The binder covered a surface of the target where an exposed phenylalanine on a helix and a leucine in the adjoining loop formed one hydrophobic patch, and a valine and a proline formed another. Lysines and asparagines bordered both. The target was a bacterial pyridoxamine 5'-phosphate oxidase-related FMN-binding protein, and the binder was a nanobody.

Target sequence: MNEVLEFLKNCKVFFVATAEQGKPKVRPFSFVMMHEEKLYFVTGNQKPFFKQIQANPEIEICGTSQKMEWIRLSGKAVPDSRLEIKQRAFEELPFLKNNYKSVENPVMECFYLGEAKADFCKIDGSSKTVVL

Starting nanobody: QVQLVESGGGLVQPGGSLRLSCAASGFTFSIYVMNWYRQVPGQGLEWVTSIDLDGSTYYADSVKGRFTVSRDNPKSTVSLQMNSLKPEDTGVYYCMALVLAYGEDKHWGQGTQVTVSS

Here is the predicted structure of the unmutated complex.
């Protein structure tokens, strides 16, 4: 779990894929944190992304390192927007308060990645799989 | 050489409109959160709006409904449409680029003056 977190943080930007009625959709993310041994992410419930994970929670995340290595992280997006999670996100990245103002903002949604599997891939074709 | 150059400021009457632009160069524009800040006379630097990598926008309560931020990644520009301007909006407006996850990679423009006065 810690090596997945560190890889994603070092990517600076990583891309999250969802399904919408059988069609792939993808967008950039930059925030991730560890809380209670789970990887948490933040989004707004007004975004198509949030509706997509509610309809189909299967997602895959891809991020590229500066060494031309990449991660493929698959799992299920599990909404978990308890106020304590939102507060933890603000502590990790205070800039998020510009986006969401406070933990009581109903637009702010948090989710963690359940049933996660990570593949760490190298340009020579080798890979390492970690089940989370 | 990293540069952010704001333009479009000026003098406008209350209730009027202005469109600010910020032209960026010397960095990978598409991976930065783009922001507008303002320095209002007698107050500190105030966050006005942000536009994220996916195009999502966020506004300070004082400007919500009146201001609209947009970005054009192919042209490396961010714009701020300011409508229904009030004297309280008077200040120097700065463009700021930030990689959100690490906060250490910030770039600031030199600012453009907006004056809302009769």
């Amino acid at each position: 779990m810690n090596e997945v977190l560190e890889f994603l943080k070092n990517c600076k930007v990583f891309f999250v894929a969802t399904a919408e009625q059988g069609k792939p959709k993808v967008r950039p993310f930059s925030f991730v944190m560890m809380h209670e041994e789970k990887l948490y992410f933040v989004t707004g419930n007004q975004k198509p992304f949030f509706k997509q994970i509610q309809a189909n929670p299967e997602i895959e995340i891809c991020g590229t390192s500066q060494k031309m290595e990449w991660i493929r992280l698959s799992g299920k997006a599990v909404p978990d927007s308890r106020l304590e999670i939102k507060q933890r996100a603000f502590e990790e990245l205070p800039f998020l308060k510009n986006n969401y103002k406070s933990v009581e903002n109903p637009v702010m949604e948090c989710f963690y990645l359940g049933e996660a599997k990570a593949d760490f891939c190298k340009i020579d074709g080798s890979s390492k799989t970690v089940v989370l | 050489q990293v540069q952010l150059v704001e333009s479009g400021g000026g003098l406008v009457q209350p209730g009027g409109s202005l469109r600010l632009s910020c032209a960026a160069s010397g960095f990978t524009f598409s991976i930065y959160v783009m922001n507008w800040y303002r320095q209002v006379p007698g107050q500190g630097l105030e966050w006005v709006t942000s536009i994220d990598l996916d195009g999502s926008t966020y506004y300070a309560d004082s400007v919500k409904g009146r201001f609209t931020v947009s970005r054009d990644n192919p042209k490396s520009t961010v714009s701020l449409q300011m409508n229904s301007l009030k004297p309280e909006d008077t200040g120097v407006y700065y463009c700021m680029a930030l990689v959100l996850a690490y906060g250490e990679d910030k770039h600031w423009g030199q600012g453009t003056q907006v004056t809302v006065s009769s």

All structures and outcomes here are a structural model's predictions, plausible but unverified by experiment. Residues are numbered sequentially along each chain, with no antibody numbering scheme.

At the start, the nanobody's Asn35, Leu98 and Leu100 gathered around target Phe95, while its Ile31 and Leu53 covered the patch of Val13 and Pro28. In CDR2, Asp54 formed a salt bridge with target Lys47, and Ser56 and Tyr58 hydrogen-bonded to the same lysine.

## Variant 1: position 58

The CDR2 edit p.Tyr58Gln gave a large predicted loss. Besides its hydrogen bond to target Lys47, the tyrosine had rested against target Asn99. Glutamine can form hydrogen bonds but offers no flat ring, which may be why the nanobody could no longer be placed reliably.

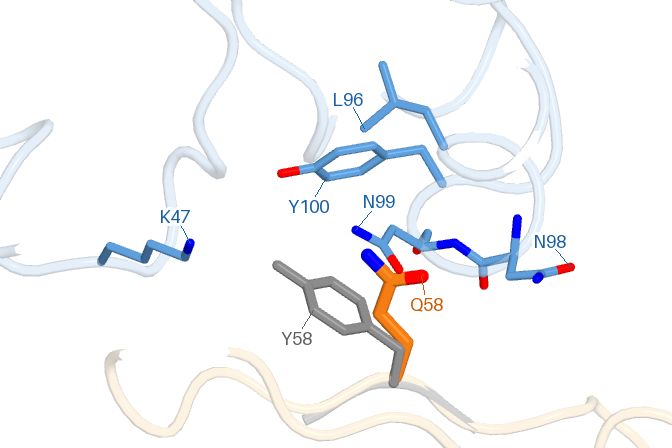
The edit p.Tyr58Gln overlaid on the earlier pose, with the old side chain gray, the new one orange and target residues, including Lys47 and Asn99, blue. Here and below, any dashes link polar atoms that lie close in one sampled model; some don't hold up in repeat predictions, and the text doesn't count them.

## Variant 2: positions 58 and 99

Pairing p.Tyr58Gly with p.Val99Asp in CDR3 sharply reduced predicted binding. Glycine removed the ring beside target Asn99, and aspartate replaced a valine that had leaned on target Lys12. A salt bridge to that lysine was conceivable, but no dependable complex emerged.

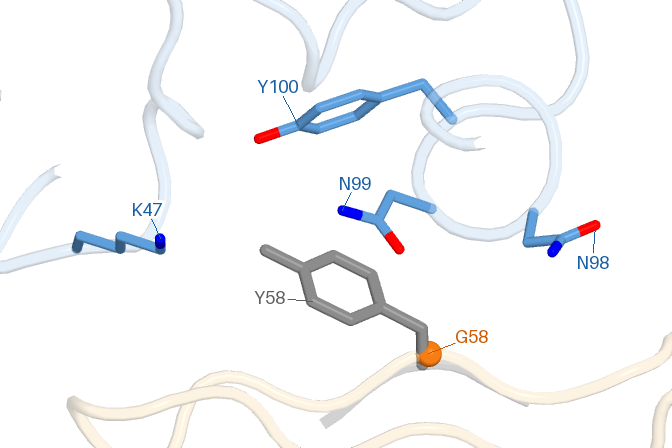
The edit p.Tyr58Gly on the earlier pose, near target Lys47 and Asn99.

## Variant 3: all three CDRs

Together, p.Ile31Val, p.Asn35His, p.Tyr58Asp and p.Tyr102Arg produced a large predicted loss. The original residues had touched target Val13, Phe95, Lys47, Asn99 and Lys9, so much of the footprint was altered at once. The docking became uncertain, and no single edit could be blamed.

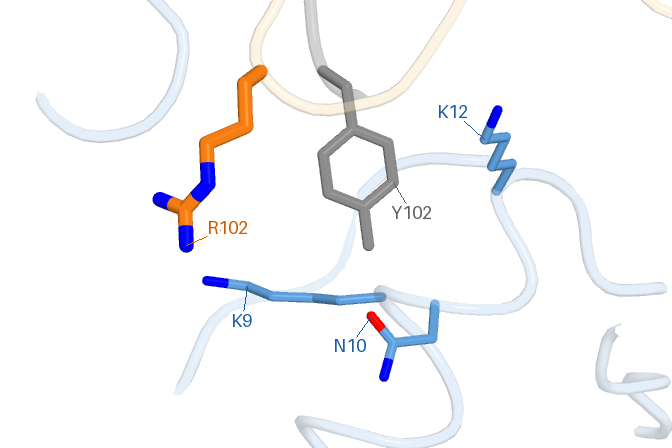
The edit p.Tyr102Arg on the earlier pose, beside target Lys9, Asn10 and Lys12.

## Variant 4: CDR1 and CDR3

With p.Ile31Val, p.Val99Pro, p.Tyr102Arg and p.Glu104Thr, predicted binding was greatly reduced. The first three positions had met target Val13, Lys12 and Lys9, respectively, while the glutamate had no consistent partner. Making CDR3 more positive near lysines may have been unfavorable, and proline may have bent the loop, but the complex was too uncertain to tell.

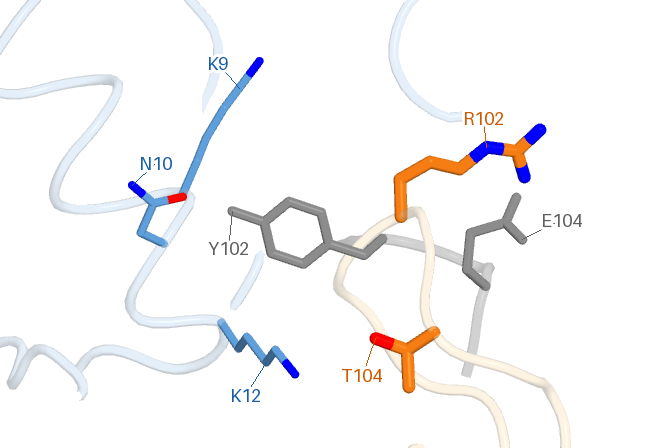
The edits p.Tyr102Arg and p.Glu104Thr on the earlier pose, with target Lys9, Asn10 and Lys12.

## Variant 5: positions 100 and 101

A large predicted loss followed the CDR3 edits p.Leu100Tyr and p.Ala101Asp. The leucine had lain against target Leu93 and Phe95, and the alanine had only grazed target Lys12 and Ser30. The model found no convincing arrangement, perhaps because the pair brought bulk and charge to the edge of a hydrophobic patch.

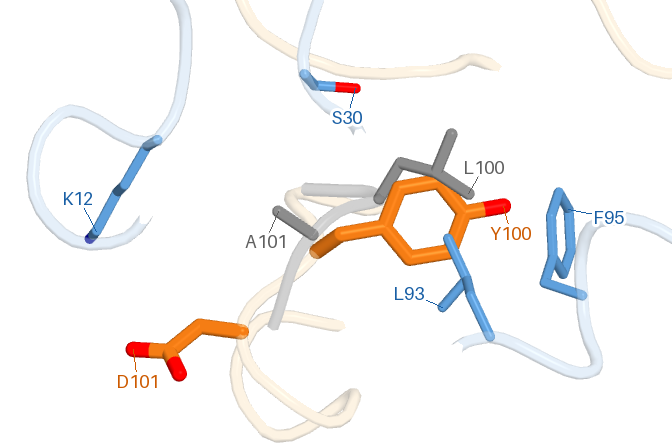
The edits p.Leu100Tyr and p.Ala101Asp on the earlier pose, with target Lys12, Ser30, Leu93 and Phe95.

## Variant 6: position 31

On its own, p.Ile31Tyr in CDR1 strongly reduced predicted binding. Isoleucine had made an aliphatic contact with target Val13. The larger ring was apparently not accommodated in this design, though without a trustworthy placement the cause stayed unclear.

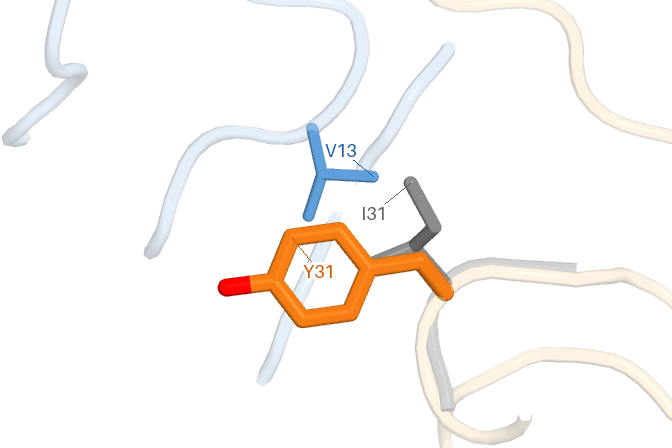
The edit p.Ile31Tyr on the earlier pose, next to target Val13.

## Variant 7: positions 56 and 101

Combining p.Ser56Glu with p.Ala101Leu brought a large predicted loss. The serine had hydrogen-bonded to target Lys47, and the alanine had brushed target Lys12 and Ser30. Glutamate suits a lysine in charge, but either replacement may have been too long for its site, and the nanobody's position was left unresolved.

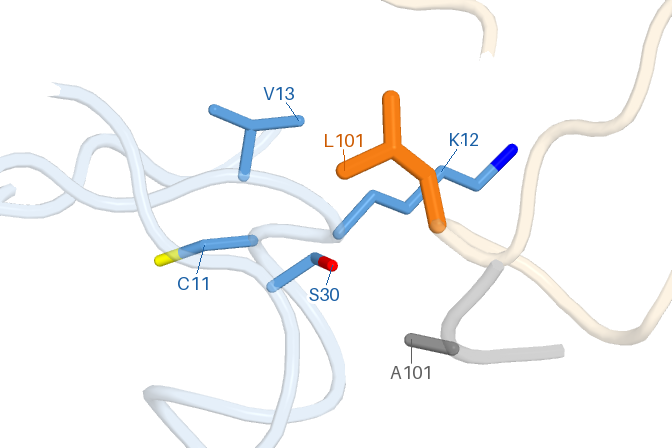
The edit p.Ala101Leu on the earlier pose, among target Lys12, Val13 and Ser30.

## Variant 8: positions 28, 35, 50 and 99

Together, p.Thr28Ile, p.Asn35Val, p.Ser50Asp and p.Val99Leu produced a large predicted gain. In CDR1, Val35 kept the contact with target Phe95 but offered it a nonpolar side chain in place of an amide. In CDR2, Asp50 pressed against the same ring, which serine had scarcely reached. The nanobody's Leu99 stayed on target Lys12, and its Ile28, like the threonine before, had no regular partner.

A closer fit around target Phe95 was a reasonable explanation, although the edits were not separated here. All four were carried forward in the best design so far.

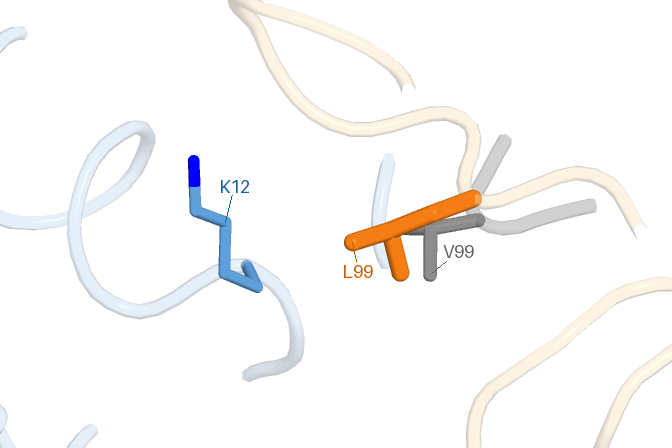
The edit p.Val99Leu beside target Lys12.

## Variant 9: positions 59 and 98

Predicted binding fell steeply with p.Tyr59His and p.Leu98Trp. Histidine preserved the hydrogen bond to target Lys101, as expected for a backbone interaction. Tryptophan reached target Leu93 as well as Phe95, but the nanobody's Val33 lost the contact it now had with Phe95. The bulky indole may have displaced its neighbor, though the histidine could also have contributed.

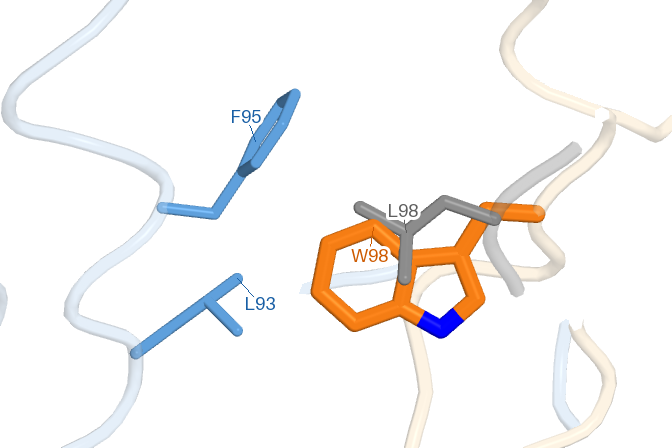
The edit p.Leu98Trp with target Leu93 and Phe95.

## Variant 10: positions 33, 50, 53 and 98

The set p.Val33Ile, p.Asp50Thr, p.Leu53Phe and p.Leu98Asp gave a large predicted loss. Three of the replaced residues had surrounded target Phe95, while the nanobody's Leu53 had covered target Val13 and Pro28. No clear binding mode remained. Putting aspartate where leucine had met the phenyl ring was one plausible cost among several.

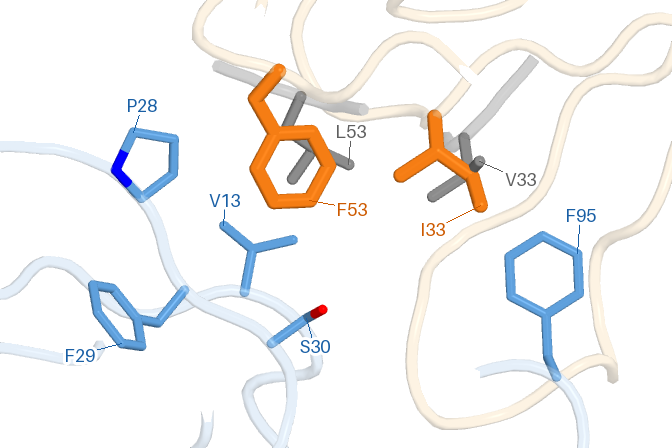
The edits p.Leu53Phe and p.Val33Ile with target Val13, Pro28 and Phe95.

## Variant 11: position 31

Tried again on the best design so far, p.Ile31Tyr improved predicted binding. Tyrosine retained isoleucine's contact with target Val13 and extended to target Lys12, whose methylene chain suits an aromatic face. Elsewhere, the nanobody's Tyr102 gained a hydrogen bond to target Glu6.

The same edit had caused a large predicted loss in the starting design, so its effect depended on the four intervening edits, which perhaps anchored the nanobody well enough to use the ring. It was carried forward.

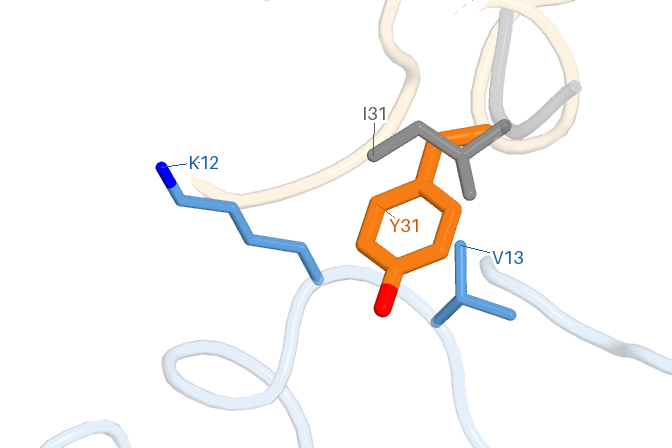
The edit p.Ile31Tyr with target Lys12 and Val13.

## Variant 12: position 58

The edit p.Tyr58Thr greatly reduced predicted binding. By now the tyrosine lay against target Asn99 and Tyr100, without its earlier hydrogen bond to Lys47. Even so, the short, branched threonine left the docking in doubt, suggesting that the ring's packing mattered more than that bond.

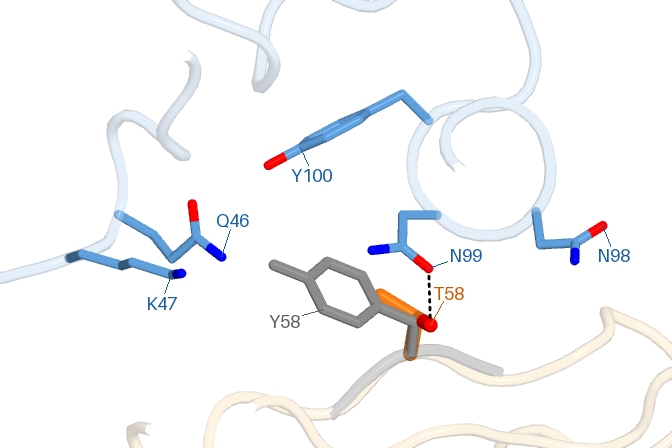
The edit p.Tyr58Thr near target Lys47, Asn99 and Tyr100.

## Variant 13: position 100

After p.Leu100Phe in CDR3, predicted binding was essentially unchanged. Leucine had been touching target Leu93, and phenylalanine added target Ser30 and Phe95. The nanobody's Trp47 also reached Phe95 and its Asp61 formed a salt bridge with target Lys101, but its Val33 came off Phe95. These changes may have offset one another, and the edit was not kept.

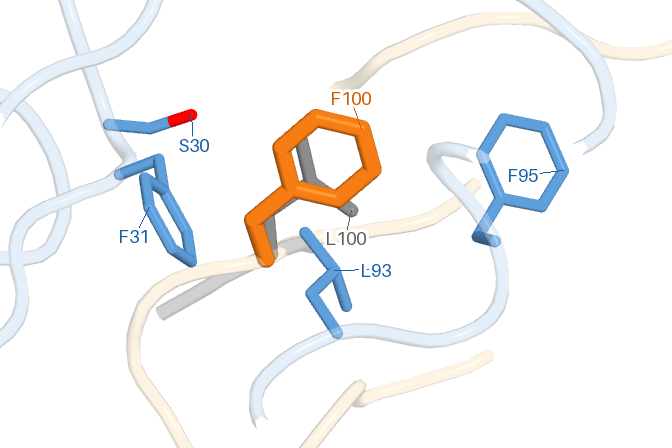
The edit p.Leu100Phe among target Ser30, Leu93 and Phe95.

## Variant 14: position 50

The reversion p.Asp50Ser led to a predicted loss. Serine still touched target Phe95 and even added a hydrogen bond to target Asn99, so the contacts did not explain the result. The comparison did isolate this position, showing that the model preferred aspartate in this design.

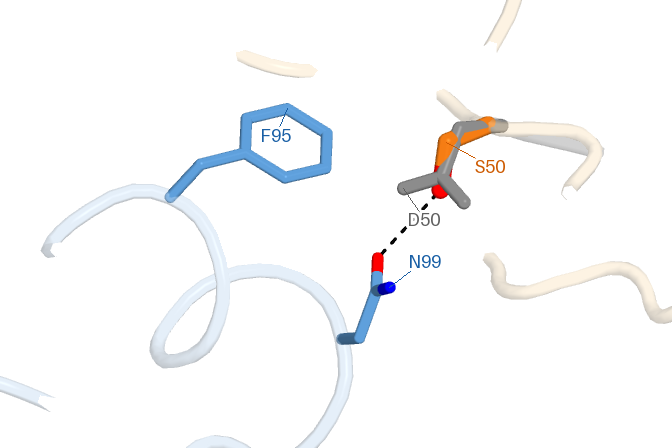
The edit p.Asp50Ser with target Phe95 and Asn99.

## Variant 15: positions 50 and 53

When p.Asp50Ser was joined by p.Leu53Tyr, the predicted loss was large, and the nanobody had no well-defined placement. Since the reversion alone had cost less, the tyrosine probably added to the damage. Leucine had fitted against target Val13 and Pro28, where a longer ring with a polar tip may have lacked room.

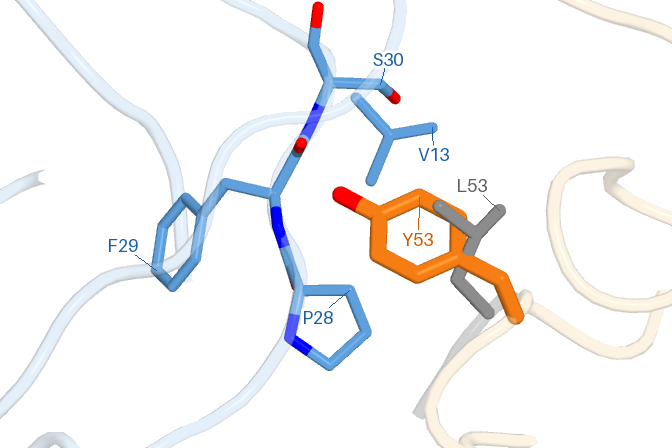
The edit p.Leu53Tyr on the earlier pose, near target Val13 and Pro28.

## Variant 16: position 35

In CDR1, p.Val35Phe sharply reduced predicted binding. The new ring still met target Phe95, but the nanobody's Asp50 lost its contact there, and its Tyr102 lost the hydrogen bond to target Glu6. As with tryptophan at nanobody position 98, extra bulk beside Phe95 seemed to push a neighbor aside.

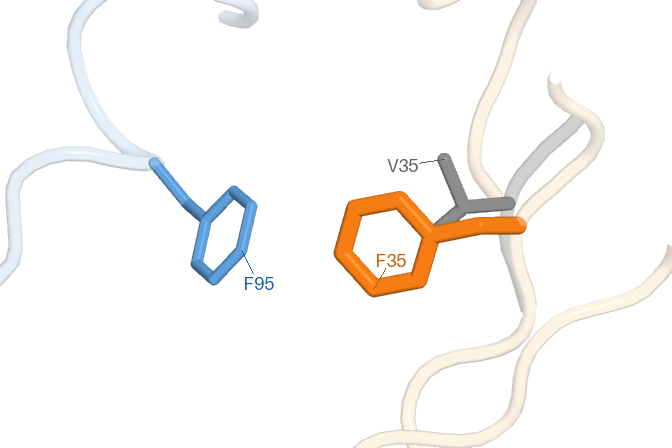
The edit p.Val35Phe beside target Phe95.

## Variant 17: positions 100 and 103

A predicted gain followed the CDR3 edits p.Leu100Met and p.Gly103Pro. Methionine held on to target Leu93 and also reached target Ser30, while proline met Leu93 where glycine had made no lasting contact. The nanobody's Tyr102 gave up its bond to target Glu6 and settled against target Lys12.

A flexible methionine may have followed the surface better, and proline may have stiffened the loop, but their shares could not be separated. Both were kept.

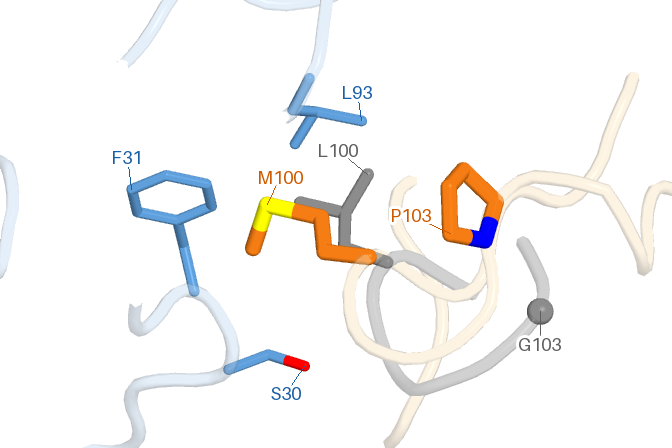
The edits p.Leu100Met and p.Gly103Pro with target Ser30, Phe31 and Leu93.

## Variant 18: CDR1 and CDR2

With p.Tyr31His, p.Asp50Gln, p.Asp52Gly and p.Tyr58Ile, predicted binding was much reduced. The tyrosines had covered target Lys12, Val13 and Asn99, while the nanobody's Asp50 had met target Phe95 and its Asp52 had skimmed target Lys47. The model could not settle on a complex. This agreed with the other replacements of Tyr58, though any of the four edits could have contributed.

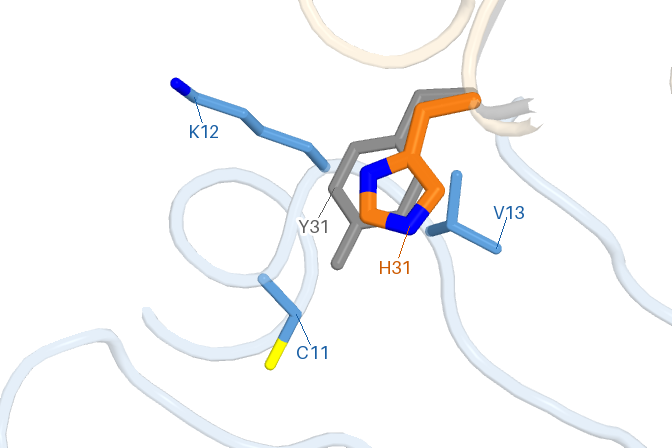
The edit p.Tyr31His on the earlier pose, near target Lys12 and Val13.

## The final design and the target's preferences

The best design overall was variant 17, a large predicted gain over the start with a confidently modelled interface. It carried p.Thr28Ile, p.Ile31Tyr, p.Asn35Val, p.Ser50Asp, p.Val99Leu, p.Leu100Met and p.Gly103Pro.

Final nanobody: QVQLVESGGGLVQPGGSLRLSCAASGFIFSYYVMVWYRQVPGQGLEWVTDIDLDGSTYYADSVKGRFTVSRDNPKSTVSLQMNSLKPEDTGVYYCMALLMAYPEDKHWGQGTQVTVSS

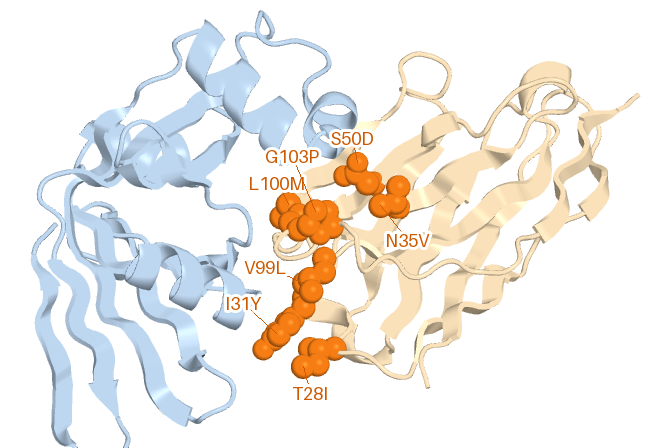
The whole final complex, with the target pale blue, the nanobody pale orange and side chains that differ from the start as orange spheres.

The predictions favored enclosing target Phe95 with side chains of modest size: the nanobody's Val33, Val35 and Leu98, together with Asp50. Next to these, they favored the pairing of Met100 and Pro103 over target Leu93. At the second hydrophobic patch, the nanobody's Leu53 suited target Val13 and Pro28, and its Tyr31 spanned target Val13 and Lys12, though that ring helped only after other edits were in place.

Along the polar border, the favored design kept Asp54 and Ser56 paired with target Lys47 and the ring of Tyr58 against target Asn99. Its Leu99, Ala101 and Tyr102 lined target Lys12, with that tyrosine also hydrogen-bonding to target Asn10 and the backbone of Lys9.

The predictions argued against replacing the nanobody's Tyr58, since every variant lacking it fared far worse, and against a bulky ring at position 35. Larger rings at 53 and 98, and larger side chains at 101, also looked unfavorable, though they were tried only alongside other edits. Overall, the model favored side chains that fitted beside their neighbors over those that added contacts by crowding another residue off target Phe95.